Nanobody variants against a euryarchaeal RNase III domain-containing protein

How does a binder grip a surface where greasy side chains, charged groups and exposed backbone lie side by side? Burying the first is usually favorable, while the others give up their water only at a cost. A nanobody faces this problem at a site made of helices and loops on an RNase III domain-containing protein from Euryarchaeota. All structures and binding changes described here are computed predictions, not observations.

The target sequence is: MSLEKFGDSFINFVYSLAKSQILGEYDGVKVPNSCLAEALTLSKIESPRRSDKHKKGDFVEKIVAKSWIDGKITEEECVDIIKSAIMKYDLKERNEERKAIIEGFKDLLNEIKKRC

The starting nanobody is: EVQLVESGGRLVRTGGSLRLSCAASGYTSDDSVVGWFRQAPGKEREVVAAIILFNDYPWYADSVKGRFTISRDNAKNTVYLQMNSLKPEDTAVYYCARSRKNLGGITNPKKYDYWGQGTQVTVSS

Structure prediction before any mutation:
């Protein structure tokens, strides 16, 4: 069982819940791997040089999953961090939502870094 | 049509407290956001706090976190801004604003459809 697959499901749940709670409507959202990769690049977490965006996104999935499994952060805390970032953006506009996702996961990664 | 009336602005000393009210009349729904904005002389209007009415989820600008609290009274369709530890830089006209529907972008004044006339808050040294 891949930690990446669990992390992908966890991230999609956290984002979908945060977005749904902001908008008052319920939707499932697959977080683009490229947004996770960009969030990692902008975060305080050191990433491998020369990693392509796909590998960087997978790395984010592993980091978030591992941090949750190890009890460093709860799903409720993840949702709150994401909500605080994304509510500043128009989540019905594709380009705005992309920026919201990147900022939300950058902030989550920075918080995870602080707790390690 | 929705009309918003702010009240509670006055002169207070540095370190003081003040509660602003924003009463709404007309049709409203929980599918909206209420924001508090402020505008000091010569400055642009800026968001201070907002509340998502669906779940009472609050948001605060960094400059007021820990000092200001936004809340609401469902029975009276009124939103409050409790302002503590006031500073001279909090001096401004405070406006409440309400969206017709929450689409995110709560810091953008263009997302708000209804605005009050404003209430003056002055914080003296």
């Amino acid at each position: 069982m891949s930690l990446e697959k669990f992390g992908d499901s966890f991230i999609n749940f956290v984002y979908s819940l945060a977005k749904s709670q902001i908008l008052g409507e319920y939707d499932g959202v697959k977080v683009p791997n490229s947004c996770l990769a960009e969030a990692l690049t902008l975060s305080k977490i050191e990433s491998p040089r020369r990693s392509d965006k796909h590998k960087k996104g997978d790395f984010v999935e592993k980091i978030v999953a591992k941090s949750w499994i190890d009890g460093k952060i709860t799903e409720e805390e993840c949702v709150d961090i994401i909500k605080s970032a994304i509510m500043k953006y128009d989540l019905k506009e594709r380009n705005e939502e992309r920026k919201a996702i990147i900022e939300g996961f950058k902030d989550l990664l920075n918080e995870i870094k602080k707790r390690c | 049509e929705v009309q918003l009336v702010e009240s509670g602005g006055r002169l207070v000393r540095t370190g003081g407290s003040l509660r602003l009210s924003c009463a709404a009349s007309g049709y409203t729904s929980d599918d909206s956001v209420v924001g508090w904005f402020r505008q000091a002389p010569g400055k642009e209007r800026e968001v201070v706090a907002a509340i998502i009415l669906f779940n009472d989820y609050p948001w605060y600008a960094d400059s007021v976190k820990g000092r200001f609290t936004i809340s609401r009274d469902n029975a009276k369709n009124t939103v409050y801004l409790q302002m503590n530890s006031l500073k001279p830089e909090d001096t401004a006209v405070y406006y409440c604003a309400r969206s017709r529907k929450n689409l995110g972008g709560i810091t953008n004044p263009k997302k708000y459809d209804y605005w009050g006339q404003g209430t003056q808050v002055t914080v003296s040294s």

Residues are numbered sequentially along each chain, not by an antibody scheme. At the start, the nanobody's CDR2 loop meets the target around I22, K83 and M87, while CDR3 runs along target residues M87 to K92. Each variant is made from the parent, meaning the best design so far.

Do Y57→N, N102→A and I106→F together give a gain in affinity? No, they reduce predicted affinity. In the parent, binder Y57 rests on target K83 and M87, binder N102 hydrogen-bonds to the backbone of target I22, and binder I106 meets target M87 through both packing and a backbone hydrogen bond. The variant cannot be placed reliably on the target, and no single mutation can be blamed.

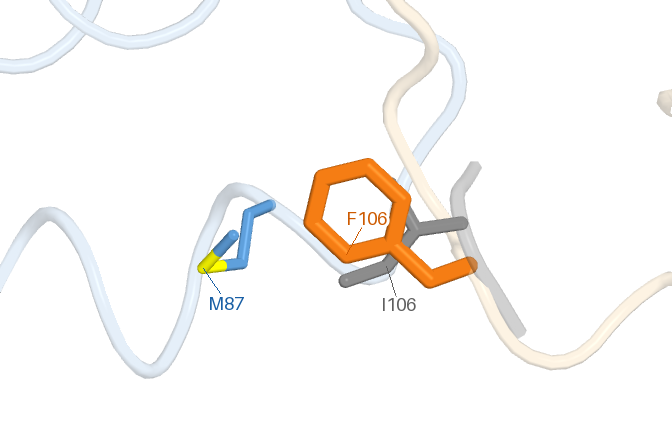
I106→F near target M87, with the variant laid onto the parent's pose; close-ups show the old side chain in gray, the new one in orange and target residues in blue. These views use one predicted model apiece and draw its polar contacts as dashes; the text goes by what most predictions agree on, which may be fewer bonds.

Does the Y57→F variant hold on to the target more tightly? Seemingly not; its modelled grip stays similar. Without its hydroxyl, this CDR2 ring still lies against target K83 and M87, and it also reaches D80. The hydroxyl therefore appears dispensable, but the parent stays as it is.

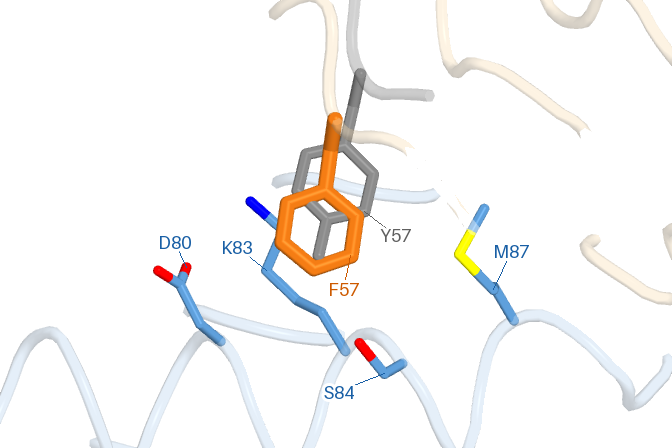
Y57→F beside target D80, K83, S84 and M87.

Could K111→P weaken the interaction with the target? Yes, it is predicted to weaken it. The parent's CDR3 lysine lies against target D90 and forms a salt bridge with it. Proline removes the charge and also constrains the backbone. With no trustworthy structure for the variant, either effect could be responsible.

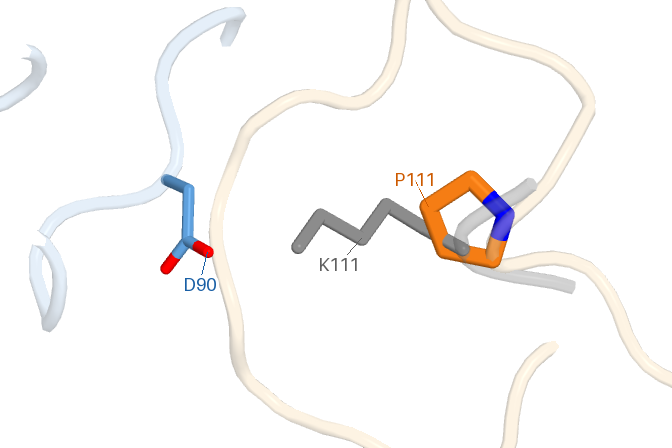
K111→P beside target D90.

Does the Y57→N variant bind the target less well than the parent? Yes, less well by prediction. Tyrosine offers a broad face to target M87 and the hydrocarbon stem of target K83. The variant's binding geometry is uncertain, but since phenylalanine is tolerated here, small, polar asparagine probably suffers from lacking the ring.

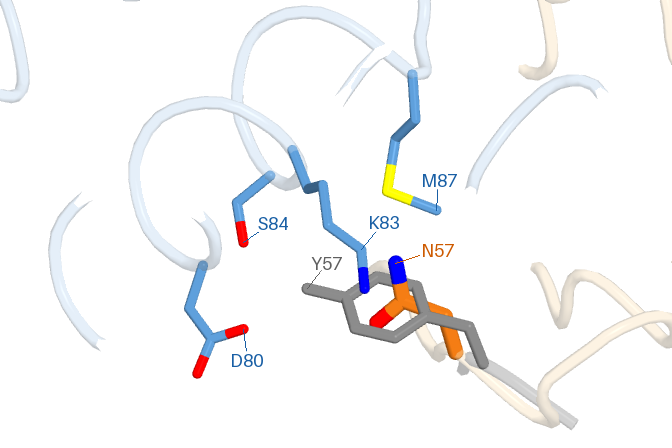
Y57→N with target D80, K83, S84 and M87.

Does the variant with Y57→F, L103→Y and I106→F lose affinity for the target? Yes, computed affinity is lost. In the parent's CDR3, L103 pairs its backbone with target L91 and leans on K92, while binder I106 sits against target M87. No dependable pose emerges for the variant. Because Y57→F alone is neutral, suspicion falls on the bulkier CDR3 side chains, singly or together.

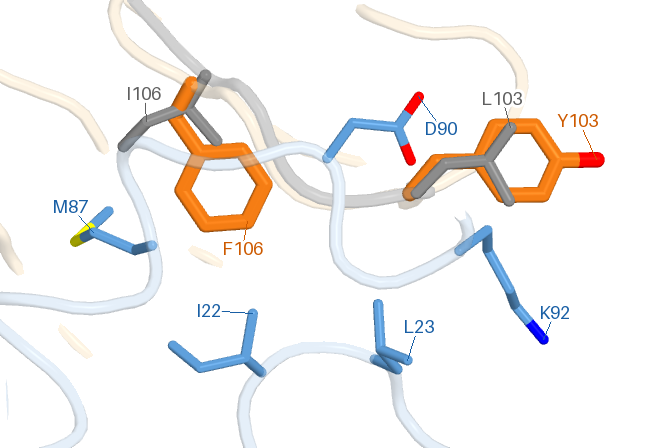
L103→Y and I106→F among target I22, L23, M87, D90 and K92.

Is the set I52→L, Y57→F and L103→I a gain-of-affinity combination? Yes, predicted affinity improves, and this variant becomes the parent. Binder L52 still touches target I22 and M87, binder I103 keeps the contacts with target L91 and K92, and binder F57 adds target D80. Binder N55 loses its hydrogen bond to the backbone of target Q21. Exchanging leucine and isoleucine may refine the fit while preserving hydrophobicity, but the contacts do not reveal which mutation helps.

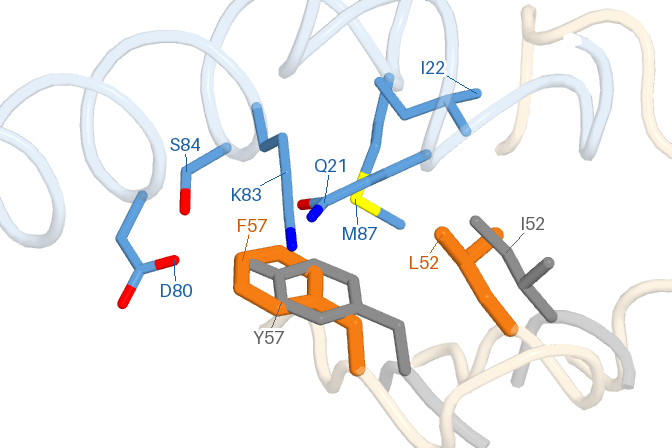
Y57→F and I52→L near target Q21, I22, D80, K83 and M87.

Does the G104→S variant hold on to the target more tightly? Seemingly yes, and the predicted gain is large. Glycine at this CDR3 position only grazes target M87, Y89 and D90. Serine hydrogen-bonds to the backbone of target Y89 and L91 and nestles against L91. Its short, polar side chain plausibly satisfies exposed backbone groups while needing little room. The mutation is carried forward.

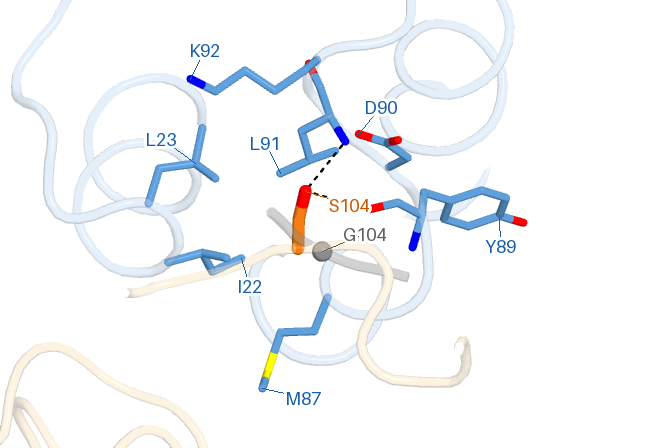
G104→S beside target M87, Y89, D90, L91 and K92.

Could L52→N, N55→G and T107→I weaken the interaction? Yes, they are expected to weaken it greatly. Binder position 52 trades packing against target I22 and M87 for a hydrogen bond to the I22 backbone. Binder position 55 gives up its faint contacts, while I107 meets target K88 as threonine does, now joined by binder I106. Lost hydrophobic packing at 52 is a plausible cause, though it is not tested alone.

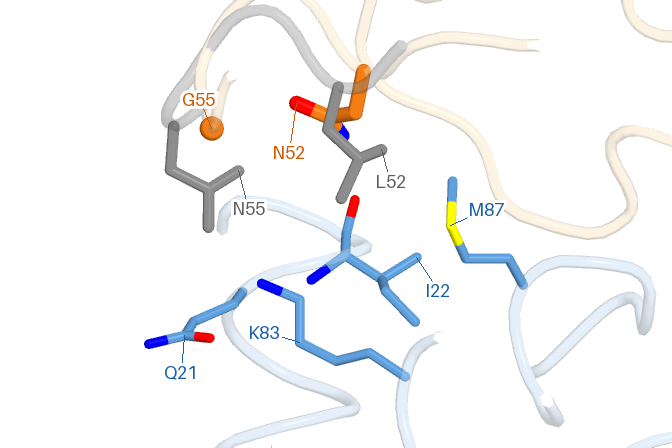
L52→N and N55→G near target Q21, I22, K83 and M87.

Does the N102→M variant bind less well than the parent? Yes, its modelled binding is weaker. In this parent, N102 of CDR3 lies against target L23 and G24. Methionine keeps both neighbors and adds target I22, so the contacts do not explain the decline. Touching more of a target need not be an advantage.

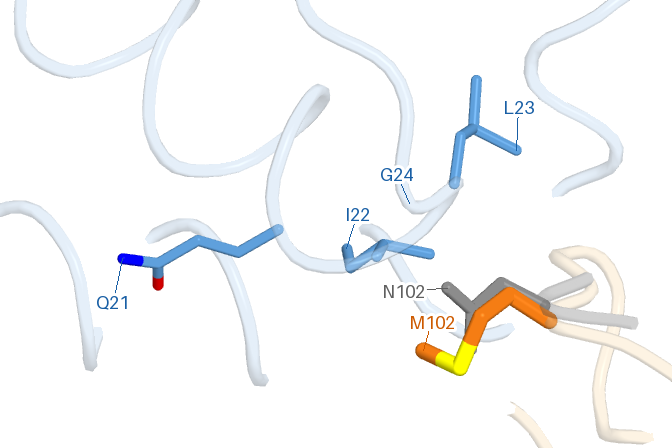
N102→M beside target Q21, I22, L23 and G24.

Does the S104→V variant lose affinity for the target? Yes, a great deal of predicted affinity is lost. Valine touches target D90 but cannot make serine's hydrogen bonds to the backbone of target Y89 and L91. Elsewhere, binder F57 and N102 slip off target S84 and L23 respectively, while binder F54 gains target G24. A branched, nonpolar group probably covers polar backbone here without offering enough in return.

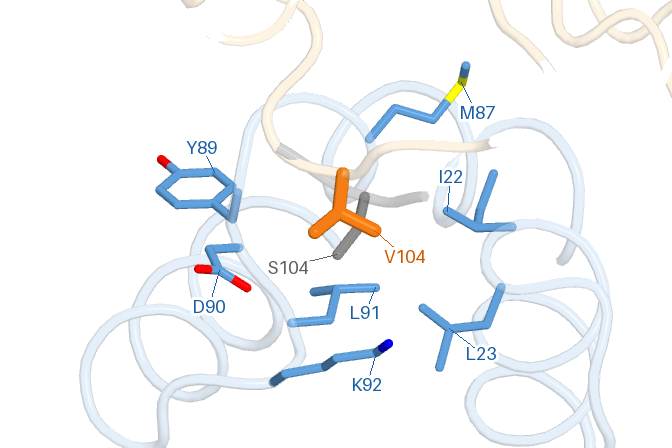
S104→V beside target M87, Y89, D90, L91 and K92.

Is F57→S a gain-of-affinity substitution? No, it sharply reduces computed affinity. The ring spans target D80, K83, S84 and M87 along one face of a helix, whereas serine makes only a hydrogen bond to K83. Binder N55 regains its bond to the backbone of target Q21, but these polar links seem a poor exchange for broad packing.

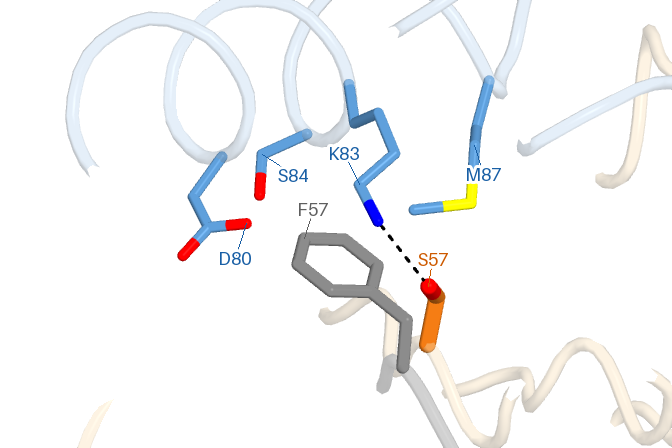
F57→S against target D80, K83, S84 and M87.

Does the variant with G105→D, I106→P and T107→V hold on more tightly? Seemingly not; its predicted grip loosens drastically. In the parent's CDR3, G105 pairs backbone to backbone with target M87 and Y89, I106 does so with target M87, and T107 rests on target K88. The variant has no reliable pose. Proline lacks a backbone NH and aspartate adds bulk and charge where glycine has neither, so disrupted pairing is a reasonable guess, with the blame unassigned.

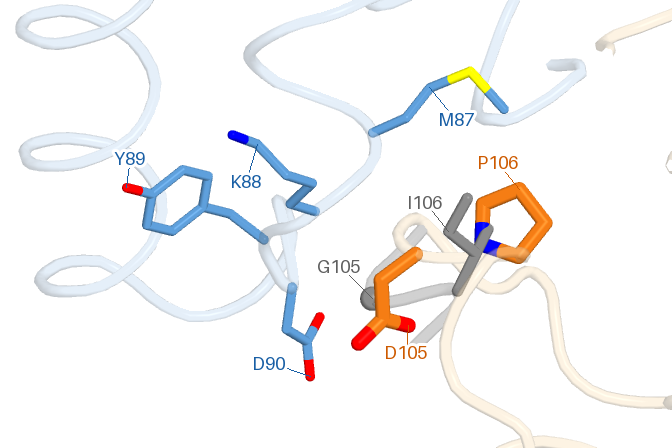
G105→D and I106→P along target M87, K88, Y89 and D90.

Could L52→P, F54→L and W59→M weaken the interaction? Yes, the prediction is a much weaker one. In CDR2, P52 keeps target M87 but loses I22, position 54 remains marginal, and M59 touches target M87 and K88 as tryptophan does. Binder N102 trades packing on target L23 for hydrogen bonds to the backbone of I22 and L23. A smaller hydrophobic surface or strain from proline could be responsible, but these effects cannot be separated.

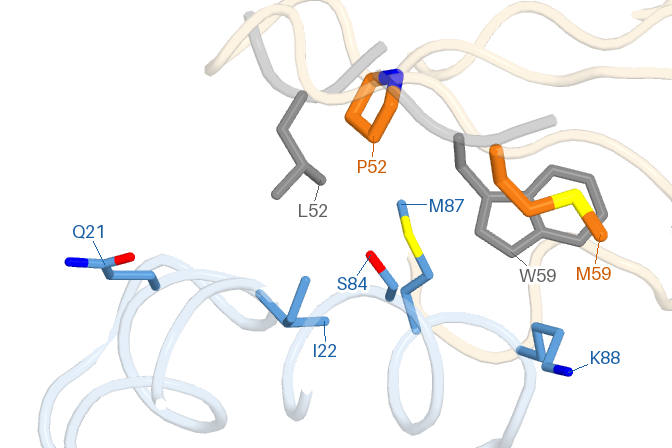
W59→M and L52→P near target Q21, I22, S84, M87 and K88.

Does the N55→D variant bind the target less well than the parent? No, it is predicted to bind better, and it becomes the new parent. Asparagine at this CDR2 position only brushes target Q21 and K83, whereas the similarly sized aspartate forms a salt bridge with K83. Charge pairing may contribute, although a new contact does not by itself establish the cause of a gain.

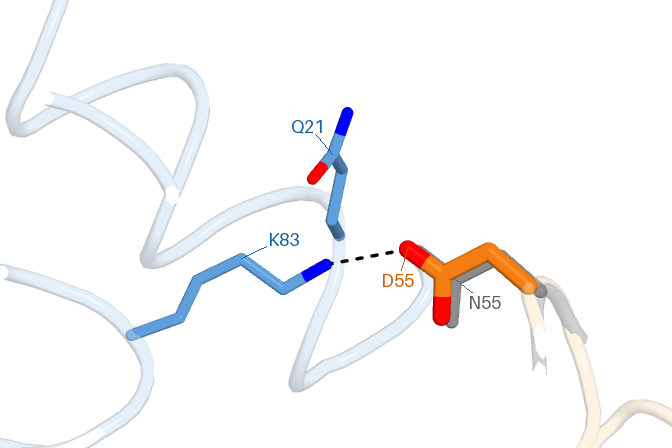
N55→D beside target Q21 and K83.

Does the D55→K variant lose affinity for the target? No, modelled affinity is preserved. The salt bridge to target K83 disappears and lysine only skims target Q21, while binder F54 settles against that glutamine. This packing may compensate, or the bridge may be worth little. Either way, a negative charge does not seem required, though the parent keeps D55.

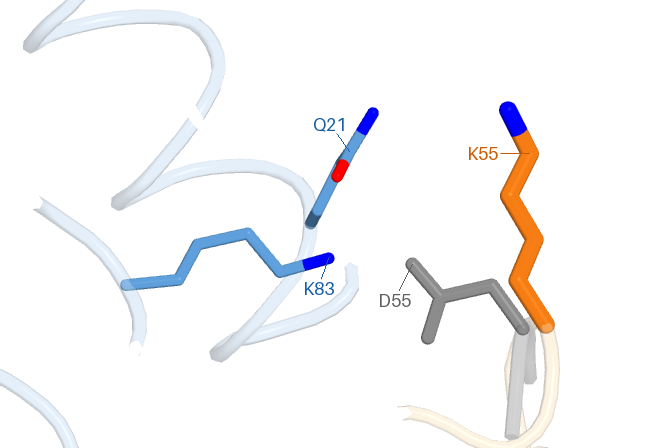
D55→K beside target Q21 and K83.

Is S104→Y a gain-of-affinity substitution? No, predicted affinity is essentially unchanged, and serine stays. Tyrosine gives up the hydrogen bonds to the backbone of target Y89 and L91 but spreads across target I22, L23, D90, L91 and K92. Binder L52 and N102 also gain contacts with target M87 and the L23 backbone, respectively. Wider packing apparently repays the lost bonds, which the shorter valine may lack the reach to do.

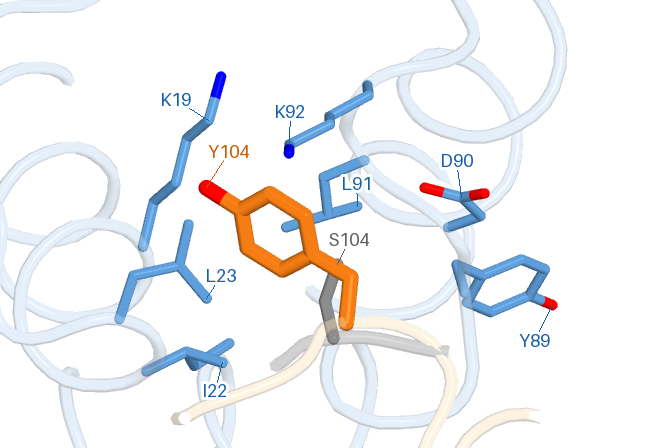
S104→Y among target I22, L23, Y89, D90, L91 and K92.

Does the F57→N variant hold on to the target more tightly? Seemingly not; its computed grip is far looser. Of the ring's partners on the target helix, D80, K83, S84 and M87, asparagine retains only M87. Binder W59 also loses a hydrogen bond to the backbone of target S84, and extra packing by binder L52 and F54 does not appear to compensate. This again suggests that position 57 needs a broad ring.

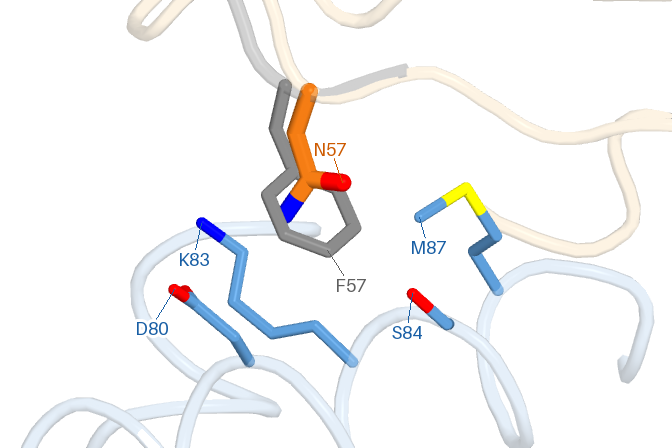
F57→N against target D80, K83, S84 and M87.

Could K111→H weaken the interaction with the target? Unlikely; it is predicted to stay similar, and lysine is retained. Histidine makes only glancing contact with target D90, so the salt bridge seems expendable in this parent. The earlier loss with proline may thus owe more to backbone constraint than to the missing charge.

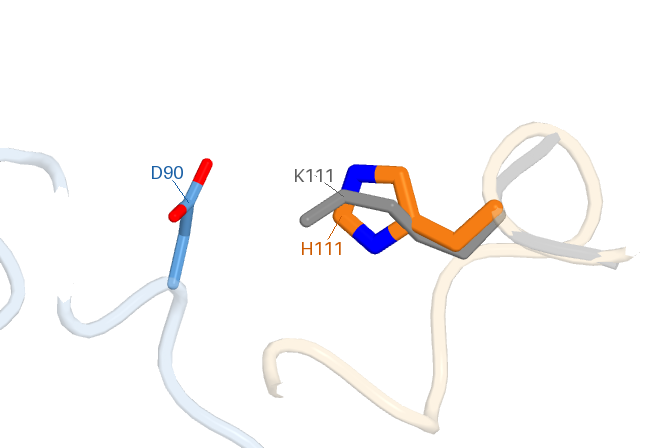
K111→H beside target D90.

The best design overall carries I52→L, N55→D, Y57→F, L103→I and G104→S. It is predicted to bind far better than the starting nanobody, and its interface is modelled with confidence.

Its sequence is: EVQLVESGGRLVRTGGSLRLSCAASGYTSDDSVVGWFRQAPGKEREVVAAILLFDDFPWYADSVKGRFTISRDNAKNTVYLQMNSLKPEDTAVYYCARSRKNISGITNPKKYDYWGQGTQVTVSS

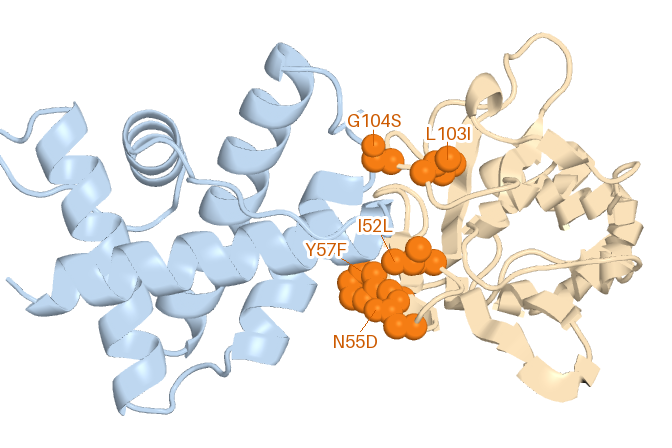
The whole final complex, with the target in pale blue, the binder in pale orange and side chains that differ from the start as orange spheres.

The predictions favor a binder that covers the target helix from D80 to M87 with aromatic side chains. Phenylalanine or tyrosine suits binder position 57, while small polar residues there fare poorly. Binder W59 extends the cover to target K88, and an aliphatic residue at binder position 52 looks useful, although both are tested only in combined mutations.

They also favor a CDR3 that follows the target backbone from M87 to L91. Binder G105 and I106 supply backbone hydrogen bonds, with T107 resting on target K88. Binder position 104 does best with serine, which bonds to that backbone, or tyrosine, which packs widely, and much worse with glycine or valine. Charge appears more negotiable, since the binder accepts aspartate or lysine at 55 and lysine or histidine at 111. The predictions argue against methionine at 102 and proline at 111 and, less directly, against proline at 52 or 106 and against large rings at 103 and 106 together.